# A minibinder on the helices and strand of a plasmid stabilization protein

A single phenylalanine, the only aromatic residue in the site, sits among aliphatic and polar side chains on a surface rich in lysine. It belongs to our target, a plasmid stabilization protein from Nitrospirota.

Target sequence: MLKLKLEKSFVRKISKIIKHSSAIEDKLSKTFNLLQQDPFNPLLKTHPLAGFLKGLYSCSLTHNIRIVFKLNNDIVHLVNIGTHDEVYKKIL

Starting binder, 87 residues long: SWPPLLVIVVALLAENLGEPDAEEQVPEFIRRADATAELSEEEQVEQEVKRFMRLMEERGKDDLTEEEVRNLFGMLVRIYRKHKAAQ

Computed backbone of the complex, before any changes:
Amino acid sequence: MLKLKLEKSFVRKISKIIKHSSAIEDKLSKTFNLLQQDPFNPLLKTHPLAGFLKGLYSCSLTHNIRIVFKLNNDIVHLVNIGTHDEVYKKIL
Amino acid sequence: SWPPLLVIVVALLAENLGEPDAEEQVPEFIRRADATAELSEEEQVEQEVKRFMRLMEERGKDDLTEEEVRNLFGMLVRIYRKHKAAQ
């Protein structure tokens, strides 16, 4: 199983997202479990990012919320979470 | 075994406090949660928030606001309670 590491920026975004919905906690738990087992599990809908985001991946938490991560030496670094616009435009 | 989300968030909160070997803090969290399991969910969260904020102040840590800490411990206590209920 891969090790998950949360960056500080990711934790702060989680704290805001969970404030208003306990239902997203179940999806987070399931998604983290899948990421630890295989970041490329088809259920995650993982795809590489391009351009100035090259080297990062995006996976699905919900139909409108994505998680951005990078892979280093069997560690999944969780970098960002949010809607499409939030994660692709604000990571820079 | 405990869900990965709980394990990772506990470890990260412990790293914020400067705890050595943050990953060993999961048993400590569980011990505290077990000891307060008779309290309401809100009371459990309040005790964890008070403990964490006191330690942050004592150790000169200011990376997280009380609101952020409360939201994270709210999540941790909910995960703990759901896991215990499923056992």

All structures and changes in binding described here are computed predictions, not measurements.

In the starting model, the binder's helix 1 lies against that phenylalanine, Phe32, and reaches the target's strand residues Leu4 and Leu6. Helix 4 crosses target Val11, Ser15 and Ile18, with salt bridges on either side. Each round alters the running best, initially the starting binder, and is judged against it.

## Helices 1 and 4 and the loop beside Arg12

Round 1 changes proline 4 to leucine in helix 1, and the predicted verdict on binding is neutral. Proline rests against target Asn33 and Gln36, while leucine keeps Gln36 and trades Asn33 for Phe32. The exchange appears even, and proline stays.

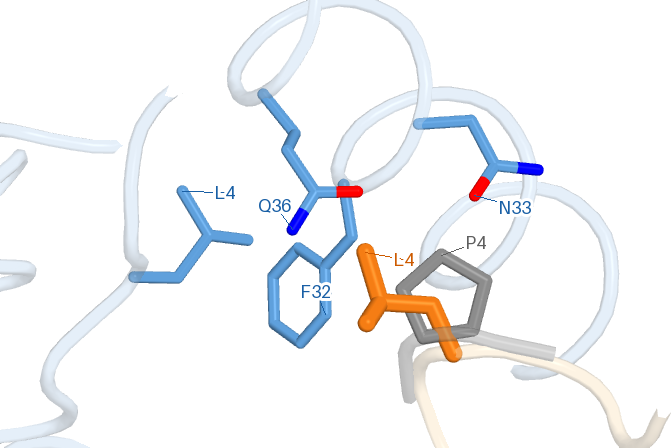
Proline 4 to leucine, with the old side chain in gray, the new one in orange, and target Leu4, Phe32, Asn33 and Gln36 in blue. Only one of the repeated predictions is pictured each time, with dashes for its possible hydrogen bonds; the description keeps to bonds found in a majority of the models.

With leucine 5 to lysine and glutamate 68 to glutamine in round 2, predicted affinity falls sharply. The leucine, in helix 1, nestles among target Leu28, Ser29 and Phe32, and the glutamate, in helix 4, forms a salt bridge with target Arg12. The variant cannot be placed reliably. Pushing a charge into a greasy patch and removing an ion pair could both hurt, but their effects cannot be separated here.

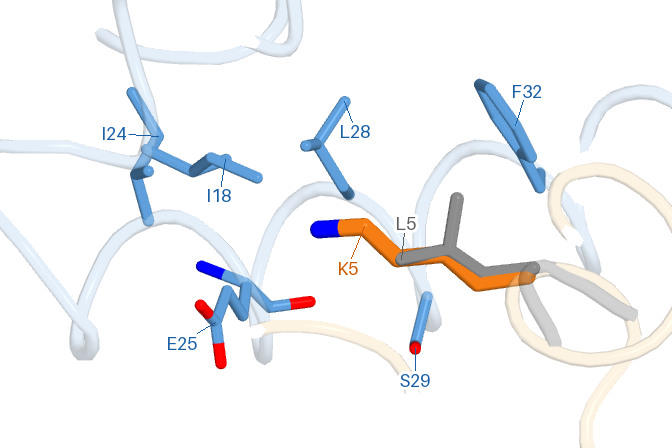
Leucine 5 to lysine, overlaid on the earlier pose near target Leu28, Ser29 and Phe32.

If the binder instead takes leucine 5 to tyrosine, as in round 3, the complex is expected to be less stable. No dependable arrangement emerges, so we can only infer that the larger, polar-tipped ring fits poorly where leucine meets target Leu28 and Phe32.

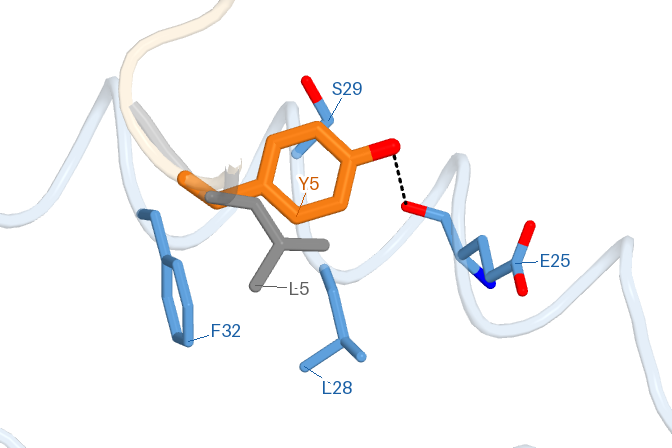
Leucine 5 to tyrosine, with target Glu25, Leu28, Ser29 and Phe32.

Carrying arginine 78 to methionine in round 4, the binder is predicted to attach less firmly. This helix 4 arginine lies along target Glu25 and pairs with its charge, whereas neutral methionine only grazes it. The binder shifts, making some new contacts but pulling its Pro4 away from target Asn33 and Gln36. The salt bridge may help hold the binder in register.

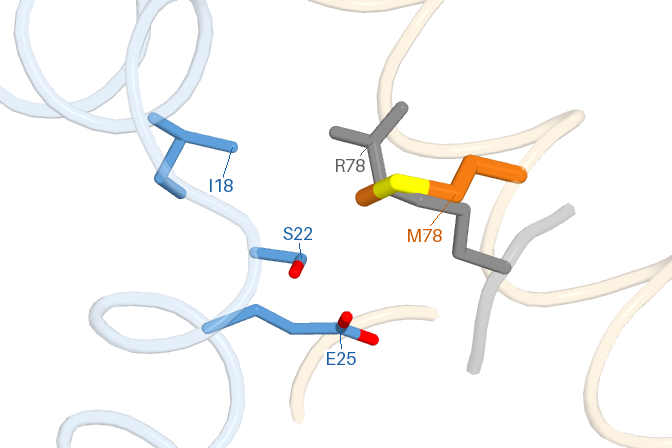
Arginine 78 to methionine, with target Ile18, Ser22 and Glu25.

As a result of leucine 72 to serine in round 5, much predicted affinity is lost. Leucine extends from helix 4 onto target Val11 and Ser15, and the serine variant has no trustworthy placement. A small hydroxyl side chain probably cannot replace that hydrophobic cover.

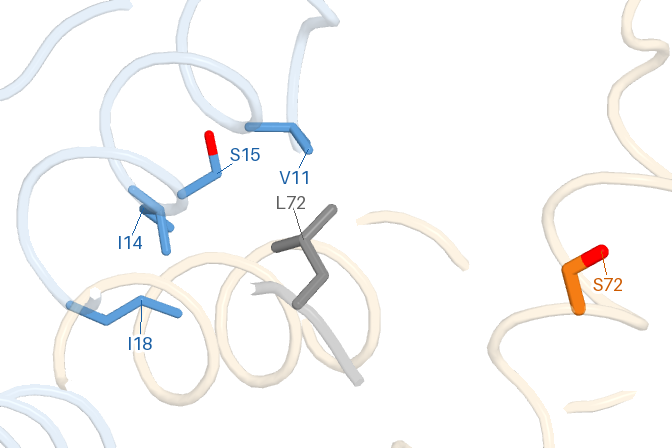
Leucine 72 to serine, overlaid on the earlier pose near target Val11, Ile14, Ser15 and Ile18.

Round 6 tries arginine 78 to lysine, and of the two designs, the running best is the better predicted binder. Lysine keeps the positive charge but merely brushes target Ser22 and Glu25, forming no salt bridge. Arginine's longer reach and broad guanidinium group seem to supply something that charge alone does not.

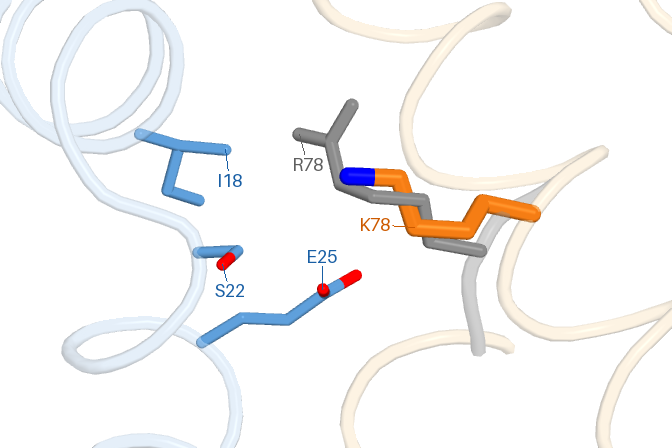
Arginine 78 to lysine, with target Ile18, Ser22 and Glu25.

For leucine 64 to aspartate in round 7, the computed verdict is strongly unfavorable. This loop leucine has only a glancing contact with target Arg12, yet the variant cannot be positioned with confidence. The contacts do not explain the loss; perhaps leucine supports the shape of the binder's own loop.

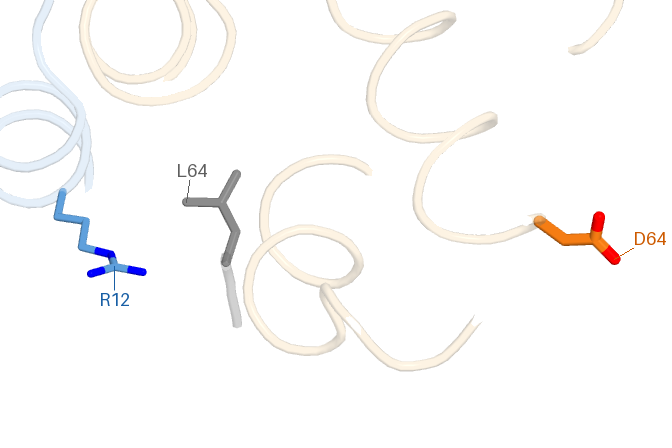
Leucine 64 to aspartate, overlaid on the earlier pose beside target Arg12.

## Around Ser29, Phe32 and the strand

With isoleucine 79 to leucine in round 8, predicted affinity rises greatly. At this helix 4 position, isoleucine has no consistent target contact, and leucine only skims Ser29. Elsewhere, binder Ile8 gains target Phe32 and binder Leu72 gains target Ile14. A hydrogen bond to target Ser15 passes from binder Asn71 to Glu68, and binder Asp63 loses its salt bridge to target Lys8. The benefit may be indirect, with the change in branching letting the helices settle differently. This variant becomes the running best.

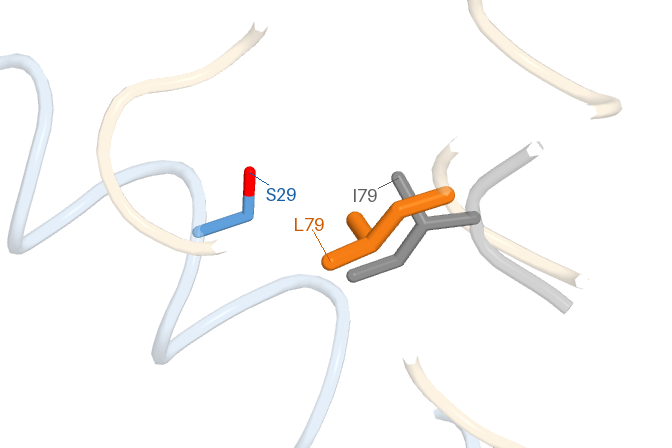
Isoleucine 79 to leucine, beside target Ser29.

When that design acquires leucine 5 to serine in round 9, the modelled complex is far less stable. Serine hydrogen-bonds to target Ser29 and still meets Phe32, but loses Leu28, and the contact changes seen elsewhere in round 8 are reversed. A new hydrogen bond is apparently poor payment for lost packing. Taken with lysine and tyrosine, this suggests that position 5 suits a medium-sized aliphatic side chain.

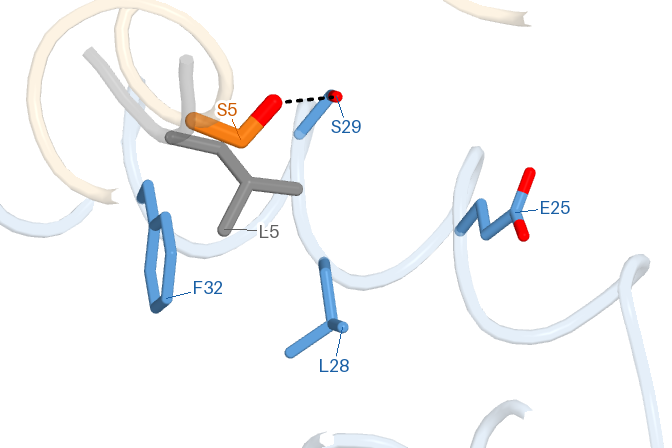
Leucine 5 to serine, with target Glu25, Leu28, Ser29 and Phe32.

Carrying isoleucine 8 to alanine in round 10, the binder is expected to attach more firmly. Isoleucine reaches from helix 1 to target Leu4, Leu6 and Phe32, while alanine meets only Leu6. Binder Asp63 regains its salt bridge to target Lys8, and the hydrogen bond to target Ser15 returns from binder Glu68 to Asn71. Less bulk may ease the fit of the wider interface. Ala8 joins Leu79 in the running best.

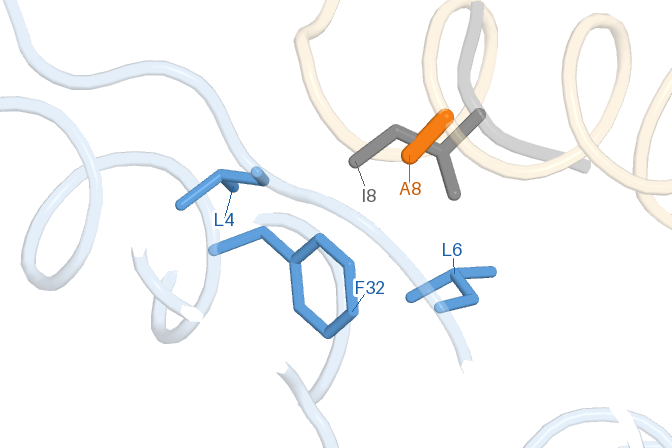
Isoleucine 8 to alanine, with target Leu4, Leu6 and Phe32.

## From Lys8 across Ile18 to Glu25

Round 11 combines aspartate 63 to tyrosine with methionine 75 to alanine, and a great deal of predicted affinity is lost. In the loop, tyrosine keeps the contact with target Lys8 and the backbone hydrogen bond to Arg12, but cannot form the salt bridge. In helix 4, alanine still touches target Ile18 but falls short of Glu25. Either loss could matter, and a new salt bridge from binder Glu15 to target Lys5 evidently does not compensate.

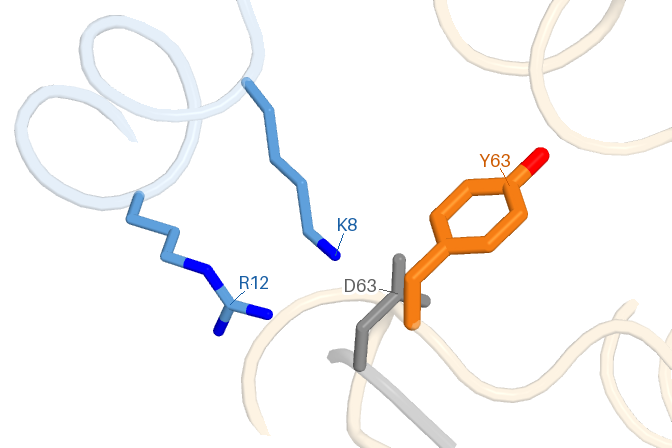
Aspartate 63 to tyrosine, with target Lys8 and Arg12.

Round 12 pairs leucine 72 to isoleucine with arginine 78 to tyrosine, and the running best is by far the better predicted binder. Leucine spans target Val11, Ile14 and Ser15, whereas isoleucine retains only Val11. Tyrosine gives up target Glu25 for Lys19, and the binder moves, losing its Pro4 contacts. Both substitutions remove interactions, so neither can take the blame alone.

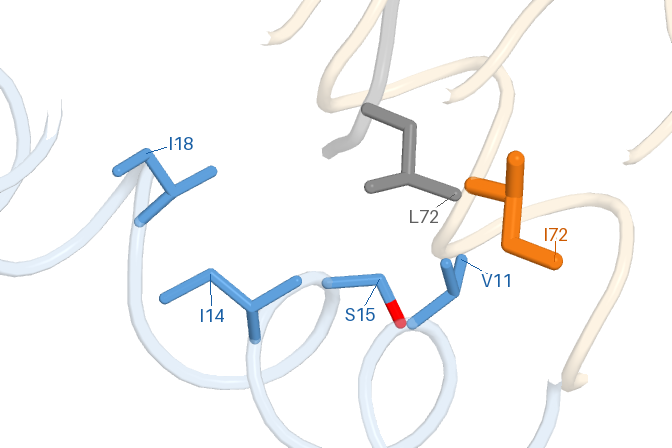
Leucine 72 to isoleucine, with target Val11, Ile14, Ser15 and Ile18.

For methionine 75 to arginine with arginine 78 to glycine in round 13, the predicted verdict is heavily unfavorable. Where methionine lay against target Ile18 and Glu25, the new arginine touches Ile14, hydrogen-bonds to the Ile18 backbone and takes over the Glu25 salt bridge. Glycine makes no lasting contact, and the binder shifts, drawing its Leu5 off target Leu28. A relocated salt bridge may not be equivalent, and glycine may also weaken the helix.

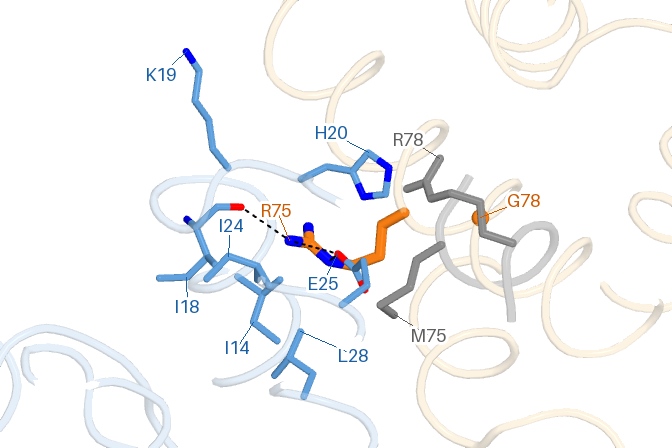
Methionine 75 to arginine and arginine 78 to glycine, with target residues including Ile14, Ile18, Glu25 and Leu28.

## Around Ser15, Val11 and Leu6

With glutamate 68 to leucine in round 14, predicted affinity stays about where it was. Leucine gives up the salt bridge to target Arg12 and the contact with Ser15, but still lies against Arg12 and adds Val11. Hydrophobic packing plausibly offsets the lost ion pair. The running best keeps glutamate.

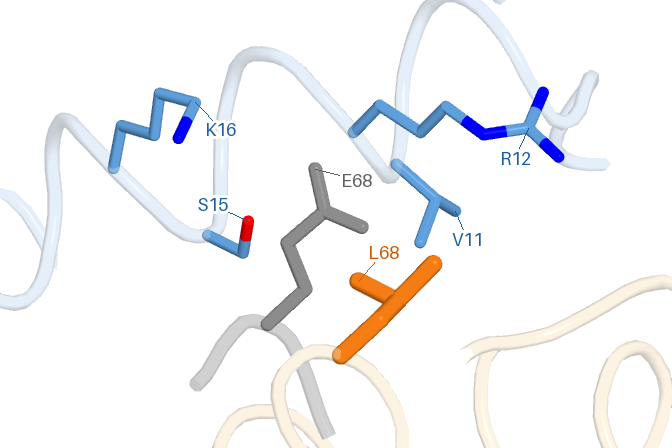
Glutamate 68 to leucine, with target Val11, Arg12, Ser15 and Lys16.

Given alanine 8 to serine and leucine 79 to valine in round 15, the modelled complex is about as stable as before. Serine meets target Leu6 as alanine does, while valine loses the faint touch on Ser29. After round 8 this tolerance is surprising, and the contacts do not account for it. Position 79 might matter less once position 8 is small. Neither substitution is kept.

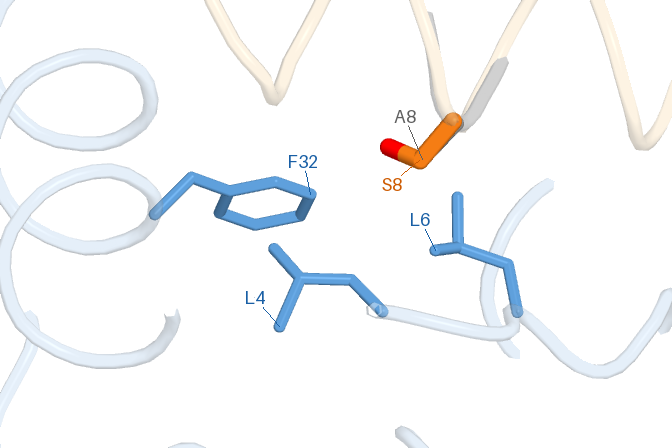
Alanine 8 to serine, with target Leu4, Leu6 and Phe32.

Carrying aspartate 63 to tryptophan and asparagine 71 to tyrosine in round 16, the binder is predicted to attach about as firmly. Tryptophan loses the salt bridge to target Lys8 but preserves the backbone hydrogen bond to Arg12. In helix 4, tyrosine stays on target Ser15 without asparagine's hydrogen bond or Ile18 contact. The running best is unchanged. Tolerance of an aromatic residue at position 63 hints, without proving it, that shortening Met75 was the costlier part of round 11.

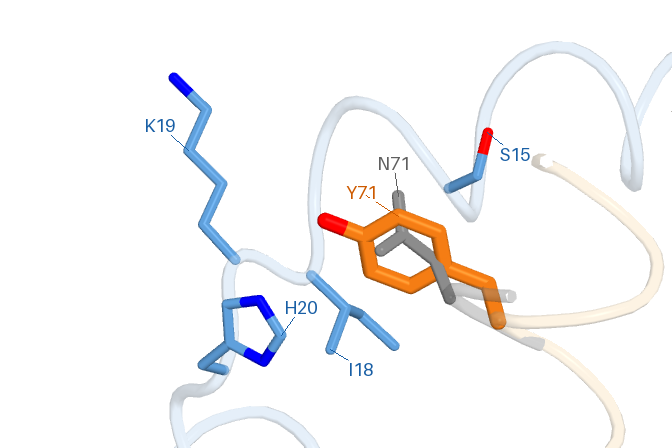
Asparagine 71 to tyrosine, with target Ser15, Ile18, Lys19 and His20.

As a result of leucine 12 to alanine and asparagine 16 to methionine in round 17, predicted affinity is gained. Both lie in helix 1. Alanine largely withdraws from target Leu6 and Val11, while methionine settles onto Lys8 and Val11, where asparagine scarcely reached Lys8. Binder Ala8 moves from target Leu6 to Phe32, and binder Glu15 and Glu68 gain salt bridges to target Lys5 and Lys16, respectively. Moving hydrophobic bulk one turn along the helix may improve the fit, though the credit belongs to the pair. Both are carried forward.

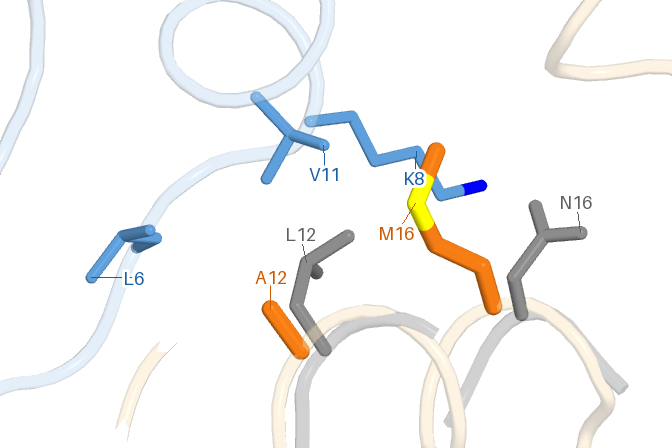
Leucine 12 to alanine and asparagine 16 to methionine, with target Leu6, Lys8 and Val11.

## The whole interface

The best design overall combines isoleucine 8 to alanine, leucine 12 to alanine, asparagine 16 to methionine and isoleucine 79 to leucine. It is predicted to bind far better than the start, and its interface is modelled with confidence.

Final sequence: SWPPLLVAVVAALAEMLGEPDAEEQVPEFIRRADATAELSEEEQVEQEVKRFMRLMEERGKDDLTEEEVRNLFGMLVRLYRKHKAAQ

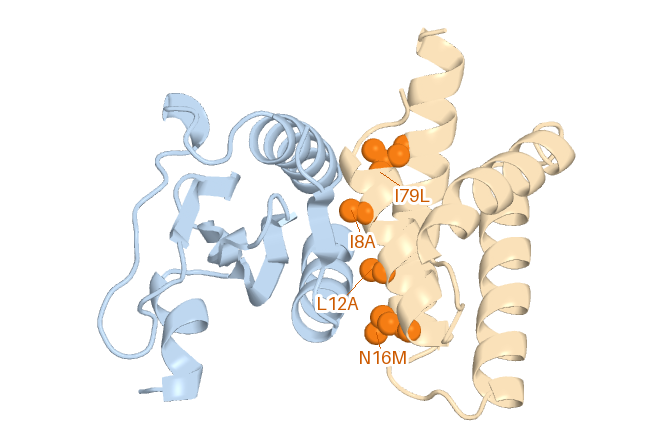
The final complex, with the target in pale blue, the binder in pale orange and the side chains that differ from the start as orange spheres.

The predictions favor a binder anchored by leucine at position 5, against target Leu28 and Phe32, leucine at 72, against target Val11 and Ile14, and arginine at 78, paired with target Glu25. They also favor keeping leucine at 64 and, less certainly, methionine at 75. Along helix 1, they prefer a small residue at 8, and alanine at 12 together with methionine at 16. Leucine is preferred to isoleucine at 79, although valine is tolerated alongside serine at 8. Binder positions 4, 63, 68 and 71 appear more forgiving.

The same predictions argue against polar or bulky aromatic side chains at 5, serine at 72, aspartate at 64, and replacing the arginine at 78, even with lysine.